# Side-chain swaps in a nanobody designed against RelE

The target was the addiction module toxin RelE, from Bacilli.

Target sequence: MAKKFSVRYLKDAVRDYQKLDGSQKAFVDKAISRIQILGLNCGQPLLGDLIGYRKLKNRKMGLRIVFGQEKDTIAIIDIVAIGRRQDDIVYHNAVSRIKKDNHKI

Starting nanobody, numbered sequentially along the chain: QVQLQESGGGLVQAGGSLRLSCAASERISRIKAMGWYRQAPGKEREFVATIKRSGVTDYADSVKGRFTISRDNAKNTVYLQMNSLKPEDTAVYYCAALHLSGGRLQSYWGQGTQVTVSS

All structures and binding outcomes described here were computed, and none was measured.

## The CDR2 tip

The first candidate combined Arg53Ile and Ser54Asp in CDR2, and computed binding went down. In the starting baseline, binder Arg53 lay against target Ile105, while Ser54 hydrogen-bonded to the backbone of target Glu70. The variant could not be placed reliably. Removing a positive charge and adding a negative one near the target's acidic Glu70 and Asp72 may have been unfavorable, although neither swap was tested alone.

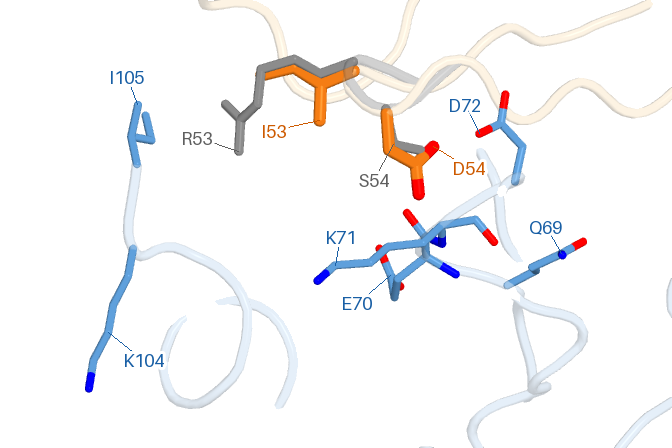
Arg53Ile and Ser54Asp are overlaid on the baseline pose, with old side chains in gray, new ones in orange and target residues, including Glu70, Asp72 and Ile105, in blue. Each close-up shows one of several predicted models, with close polar atoms joined by dashes; the text follows the consensus of the predictions, so the two can differ.

With Ser54Leu alone, computed binding rose sharply. The serine's hydrogen bond to target Glu70 gave way to leucine packing against target Lys71 and a backbone-to-backbone hydrogen bond with target Asp72. Lysine has a long hydrocarbon stem, which plausibly suited a nonpolar partner even within this charged loop. Elsewhere, binder Leu98 gained contact with target Ile51, and binder Leu105 with target Ile98. This candidate became the baseline.

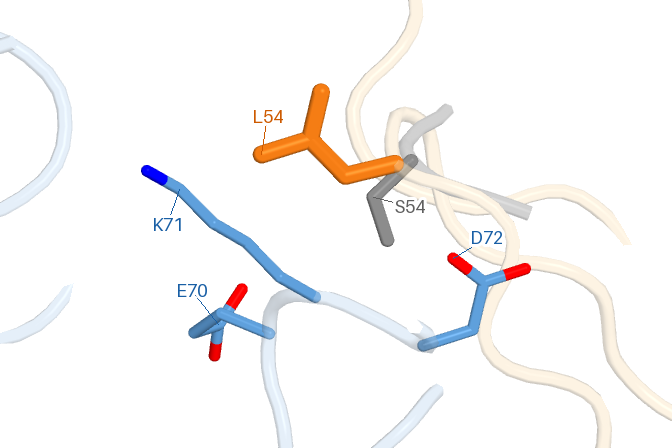
Ser54Leu is shown beside target Glu70, Lys71 and Asp72.

## Across the CDR2 and CDR3 surfaces

Pairing Leu54Asn in CDR2 with Leu105Gln in CDR3 made the nanobody far less likely to bind, by the model. The leucines had rested against target Lys71 and Ile98, respectively, and no dependable pose emerged without them. Polar amides are costly to remove from water and probably replaced this nonpolar packing poorly, but their separate effects were unresolved. Both leucines were kept.

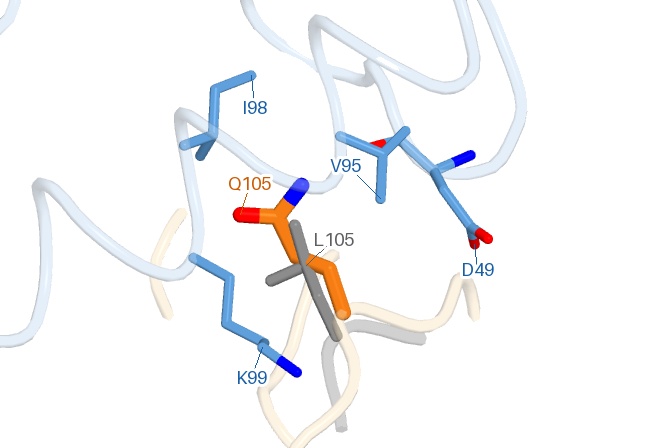
Leu105Gln is superimposed on the baseline pose near target Asp49, Val95, Ile98 and Lys99.

Thr50His, at the start of CDR2, was predicted to be very harmful. The binder's threonine only grazed target Ile51 and Gly52, yet the histidine variant had no trustworthy placement. A residue that makes little contact can still occupy a tight space, and an imidazole ring may have been too large to fit against this target loop.

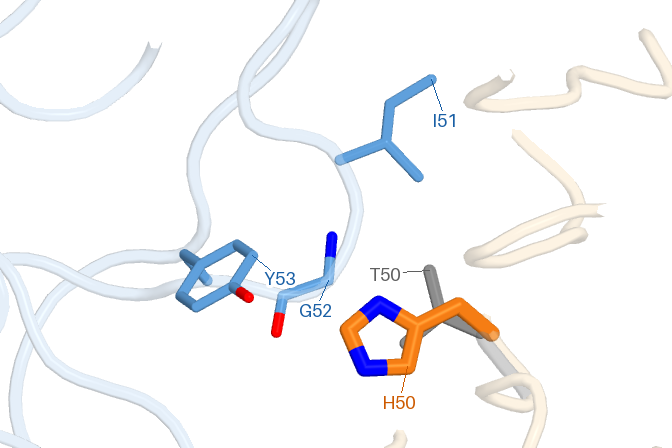
Thr50His is laid onto the baseline pose beside target Ile51, Gly52 and Tyr53.

Computed binding fell steeply with Leu105Tyr in CDR3. The leucine had packed against target Ile98, whereas the tyrosine's contacts could not be established. Because this swap came alone, it implicated binder position 105 directly. The site may suit a compact aliphatic side chain better than a broad aromatic ring with a polar tip.

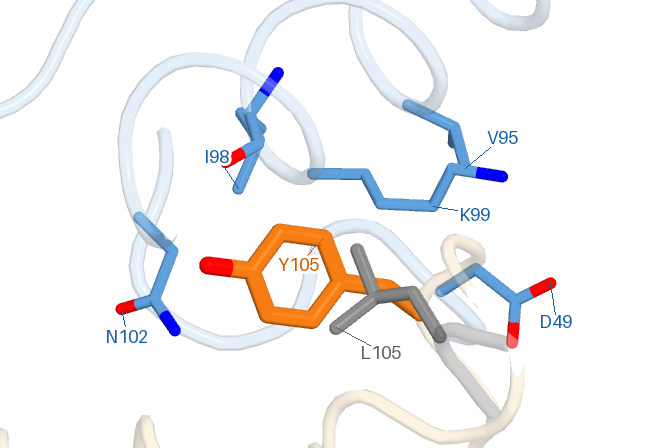
Leu105Tyr appears on the baseline pose with target Asp49, Val95, Ile98, Lys99 and Asn102.

A candidate carrying Asp58Gln in CDR2 and Ser107Tyr in CDR3 was much less likely to bind, by the model. Binder Asp58 had formed a salt bridge with target Arg54 and touched target Leu40. Binder Ser107 had sat against target Gly48, with its backbone hydrogen-bonded to target Asp49. The new arrangement was uncertain, and the lost charge pair, crowding by tyrosine or both could have been responsible.

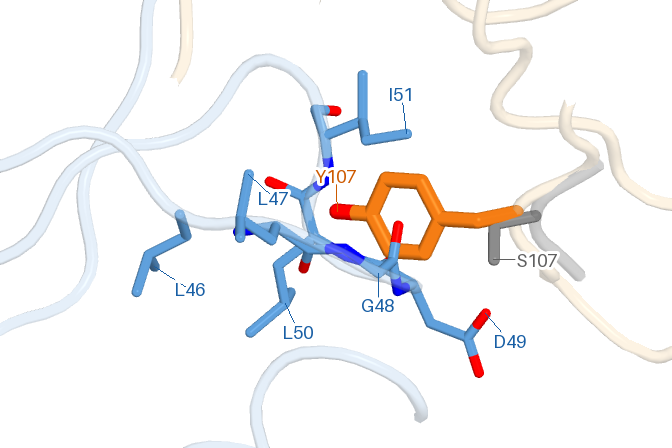
Ser107Tyr is overlaid on the baseline pose along the target stretch from Leu46 to Ile51.

## The CDR3 flank

Leu98Ile in CDR3 lowered computed binding. Like the leucine, the isoleucine contacted target Asp49 and Ile51, but binder Ala33 lost its packing against target Ile51, as did binder Ser107 against target Gly48. Isoleucine branches closer to the backbone, so it may have disturbed the fit of neighboring residues while preserving its own contacts. The baseline was unchanged.

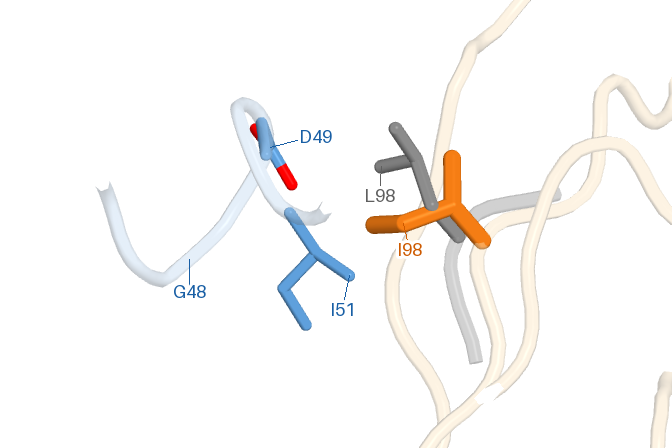
Leu98Ile is shown with target Gly48, Asp49 and Ile51.

Together, the CDR3 swaps Leu98Ala and Leu100Ile were predicted to be helpful. Alanine only brushed target Asp49 and Ile51, against which leucine had packed. Binder position 100 moved from contacting target Lys99, Asn102 and His103 to contacting target Lys99 and Lys100. Hydrogen bonds from the backbones of binder Tyr59 and Gly103, to target Arg54 and Lys99 respectively, disappeared. These contacts did not readily explain the gain, and neither swap could be credited alone. Both entered the baseline alongside Ser54Leu.

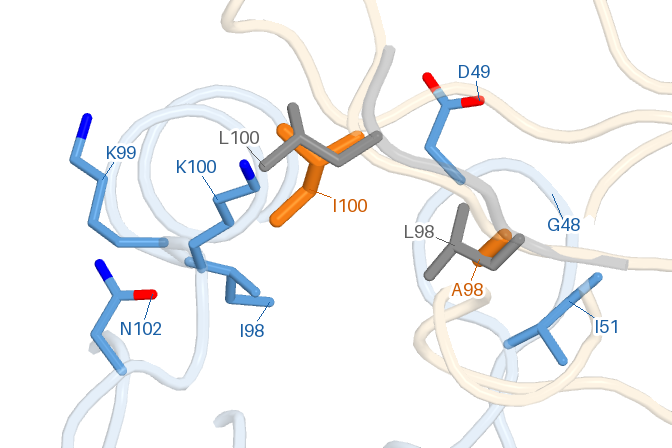
Leu98Ala and Leu100Ile are shown among target residues including Asp49, Ile51, Lys99 and Lys100.

## The target loops around Gly52 and Glu70

Combining Lys52Val and Leu54Ser in CDR2 sent computed binding sharply down. Binder Lys52 had hydrogen-bonded to the backbones of target Gly52 and Gln69, packed against target Gly52 and Tyr53, and formed a salt bridge with target Glu70. Valine has neither the reach nor the charge for that role, and serine lacks the nonpolar surface that leucine offered target Lys71. Either loss may have mattered, as the pair yielded no reliable complex.

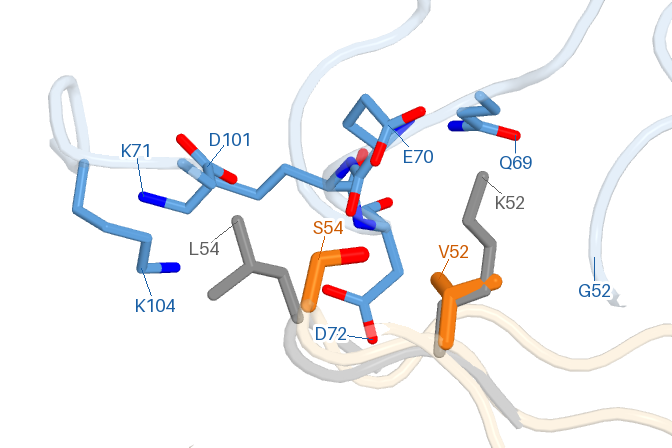
Lys52Val and Leu54Ser are placed on the baseline pose near target Gly52, Gln69, Glu70, Lys71 and Asp72.

The model rated Ser107Asn in CDR3 as very harmful. In this baseline, the serine lay against target Gly48 and hydrogen-bonded to target Asp49 through both its backbone and its side chain. The variant's position was left in doubt. Asparagine can also donate hydrogen bonds, so the result suggested that small size and hydroxyl geometry mattered beyond polarity alone.

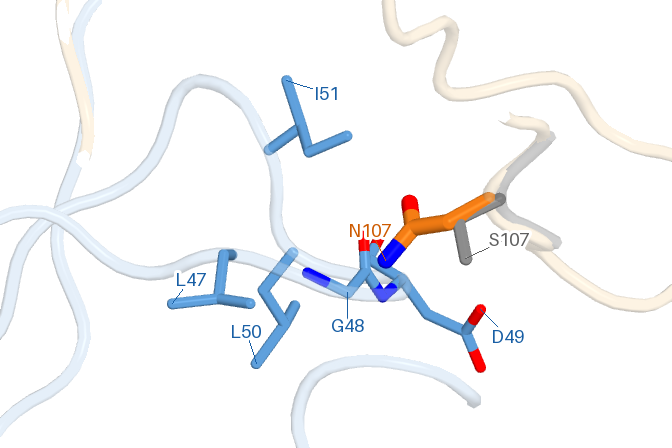
Ser107Asn is superimposed on the baseline pose beside target Leu47 through Ile51.

The single reversion Leu54Ser caused a large drop in computed binding. The hydrogen bond to the backbone of target Glu70 returned, replacing the packing with target Lys71 and the backbone bond with target Asp72. Binder Arg53 and Ile100 gained contacts with target Asn102, and binder Tyr59 recovered its bond to target Arg54, while binder Ile100 lost target Lys100. The added contacts evidently did not compensate. Leucine was thus favored over serine in two sequence backgrounds and stayed in the baseline.

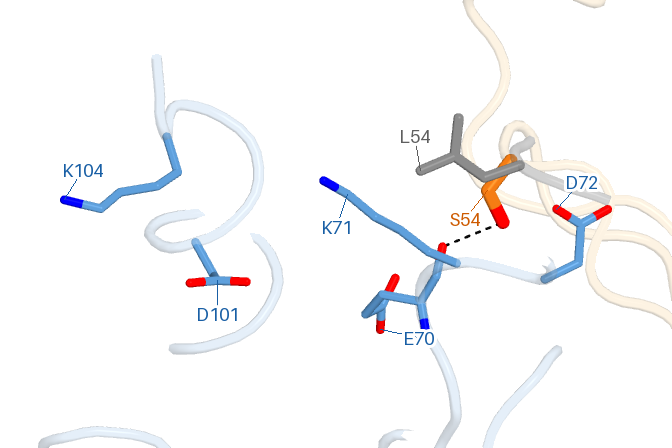
Leu54Ser is shown with target Glu70, Lys71, Asp72, Asp101 and Lys104.

Lys52His in CDR2 left the nanobody far less likely to bind, by the model. No credible pose was obtained for the variant. Histidine is shorter than lysine and mostly uncharged at neutral pH, so it probably could not pair with target Glu70 while also reaching the backbones of target Gly52 and Gln69. This swap isolated the value of the lysine, which the earlier pair had not.

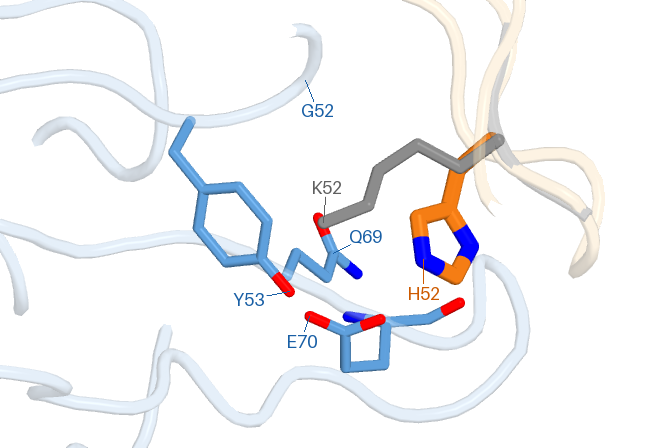
Lys52His is laid onto the baseline pose among target Gly52, Tyr53, Gln69 and Glu70.

For Thr50Arg in CDR2, computed binding was much lower. Threonine had made only glancing contact with target Ile51 and Gly52, and the arginine variant could not be positioned with any certainty. Arginine and histidine differ in shape and usual charge, but both are considerably larger than threonine, making limited room the simplest inference for both results.

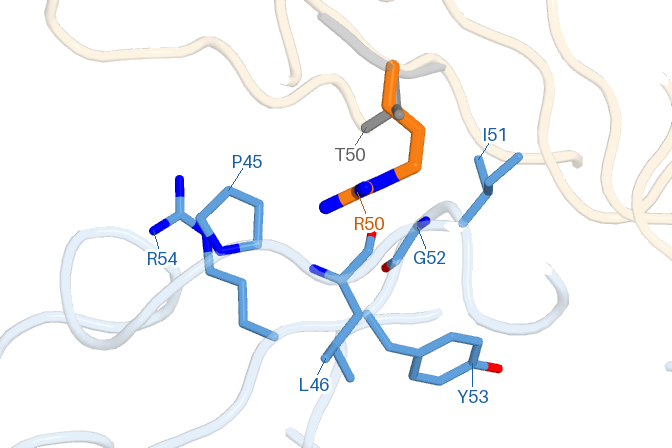
Thr50Arg appears on the baseline pose near target Pro45, Leu46 and Ile51 through Arg54.

## CDR1 and the neighboring CDR3 surface

Ile31Phe in CDR1 was predicted to do substantial harm. Neither side chain contacted the target consistently, but the pose shifted, separating binder Lys32 from target Ile98 and binder Ile100 from target Lys100. The effect appeared to be indirect: the larger ring may have altered how CDR1 packed within the nanobody and so displaced residues that did face the target.

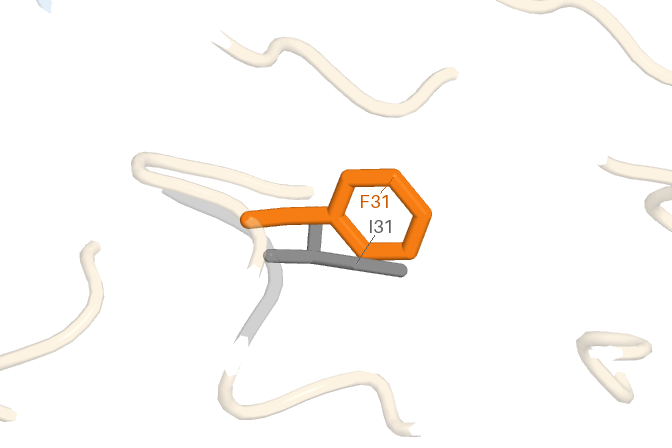
Ile31Phe is shown with the old binder laid onto the new pose and no target residue near enough to draw.

When Leu105Ile and Ser107Gly were introduced together in CDR3, computed binding declined greatly. Binder position 105 exchanged its contact with target Ile98 for one with target Asp49. Glycine kept the backbone hydrogen bond to that aspartate but lost the side-chain bond and the packing against target Gly48. The pose also moved, and binder Ile100 parted from target Lys99 and Lys100. Altered branching, the missing hydroxyl or added flexibility could each have unsettled the loop.

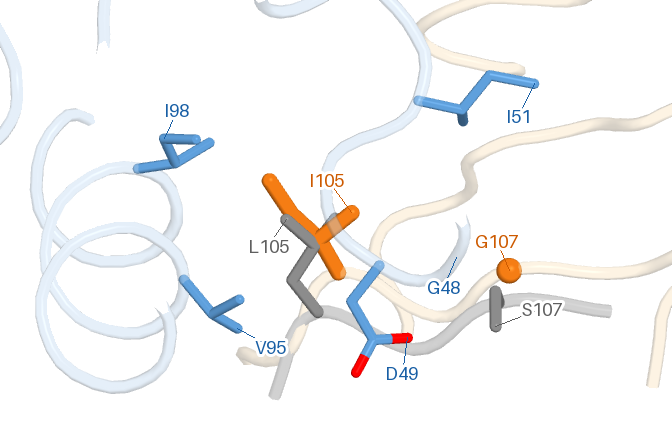
Leu105Ile and Ser107Gly are shown with target Gly48, Asp49, Ile51, Val95 and Ile98.

By the model, Lys32Tyr in CDR1 made binding much less likely. The binder's lysine had combined a salt bridge to target Glu70 with packing against target Ile98. Tyrosine could in principle supply packing but not the positive charge, and its ring may also have fitted poorly. No well-defined complex was available to distinguish these explanations, and the swap was not retained.

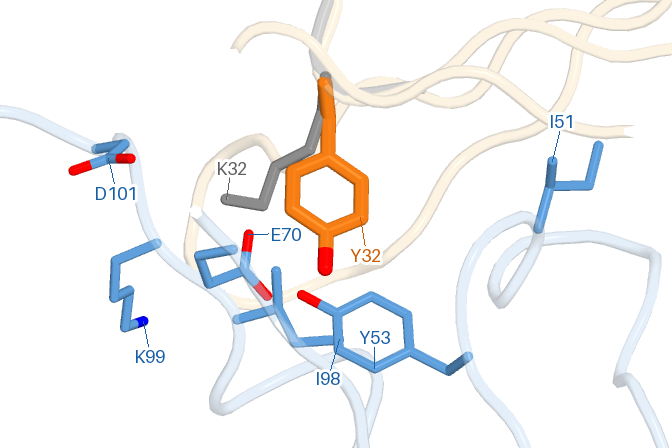
Lys32Tyr is overlaid on the baseline pose near target residues including Ile51, Tyr53, Glu70 and Ile98.

## The whole interface

The best design overall carried Ser54Leu, Leu98Ala and Leu100Ile. Its computed binding was far above that of the starting nanobody, and its interface was predicted with confidence.

Final sequence: QVQLQESGGGLVQAGGSLRLSCAASERISRIKAMGWYRQAPGKEREFVATIKRLGVTDYADSVKGRFTISRDNAKNTVYLQMNSLKPEDTAVYYCAAAHISGGRLQSYWGQGTQVTVSS

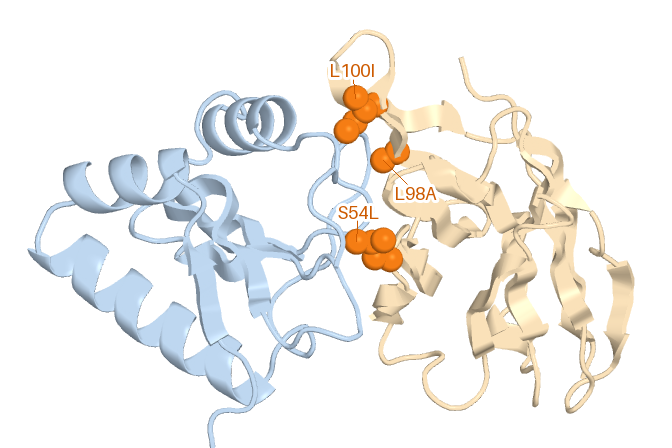
The final complex is shown with the target in pale blue, the binder in pale orange and the side chains from Ser54Leu, Leu98Ala and Leu100Ile as orange spheres.

The predictions favored a binder that met target Glu70 with lysines at positions 32 and 52, and target Lys71 with a nonpolar leucine at position 54. In CDR3, they favored Leu105 against target Ile98 and a small hydroxyl-bearing Ser107 beside target Gly48 and Asp49. Binder Ala98 and Ile100 were supported only as a pair.

Other modelled contacts were not tested individually. Binder Arg53 and Asp58 formed salt bridges with target Asp101 and Arg54, respectively, and binder Val56 lay along target Gln69 to Asp72. The framework aromatics Tyr37, Phe47 and Trp109 together covered the target's nonpolar Pro45, Leu47 and Ile51.

On the binder, the predictions argued against large side chains at positions 50 and 107, aromatic replacements at 31 and 105, isoleucine at 98, serine at 54 and replacement of either lysine facing target Glu70. Overall, they favored positive charge at that glutamate, leucines against target Lys71 and Ile98, and small side chains where the target's Gly48 to Gly52 loop came close.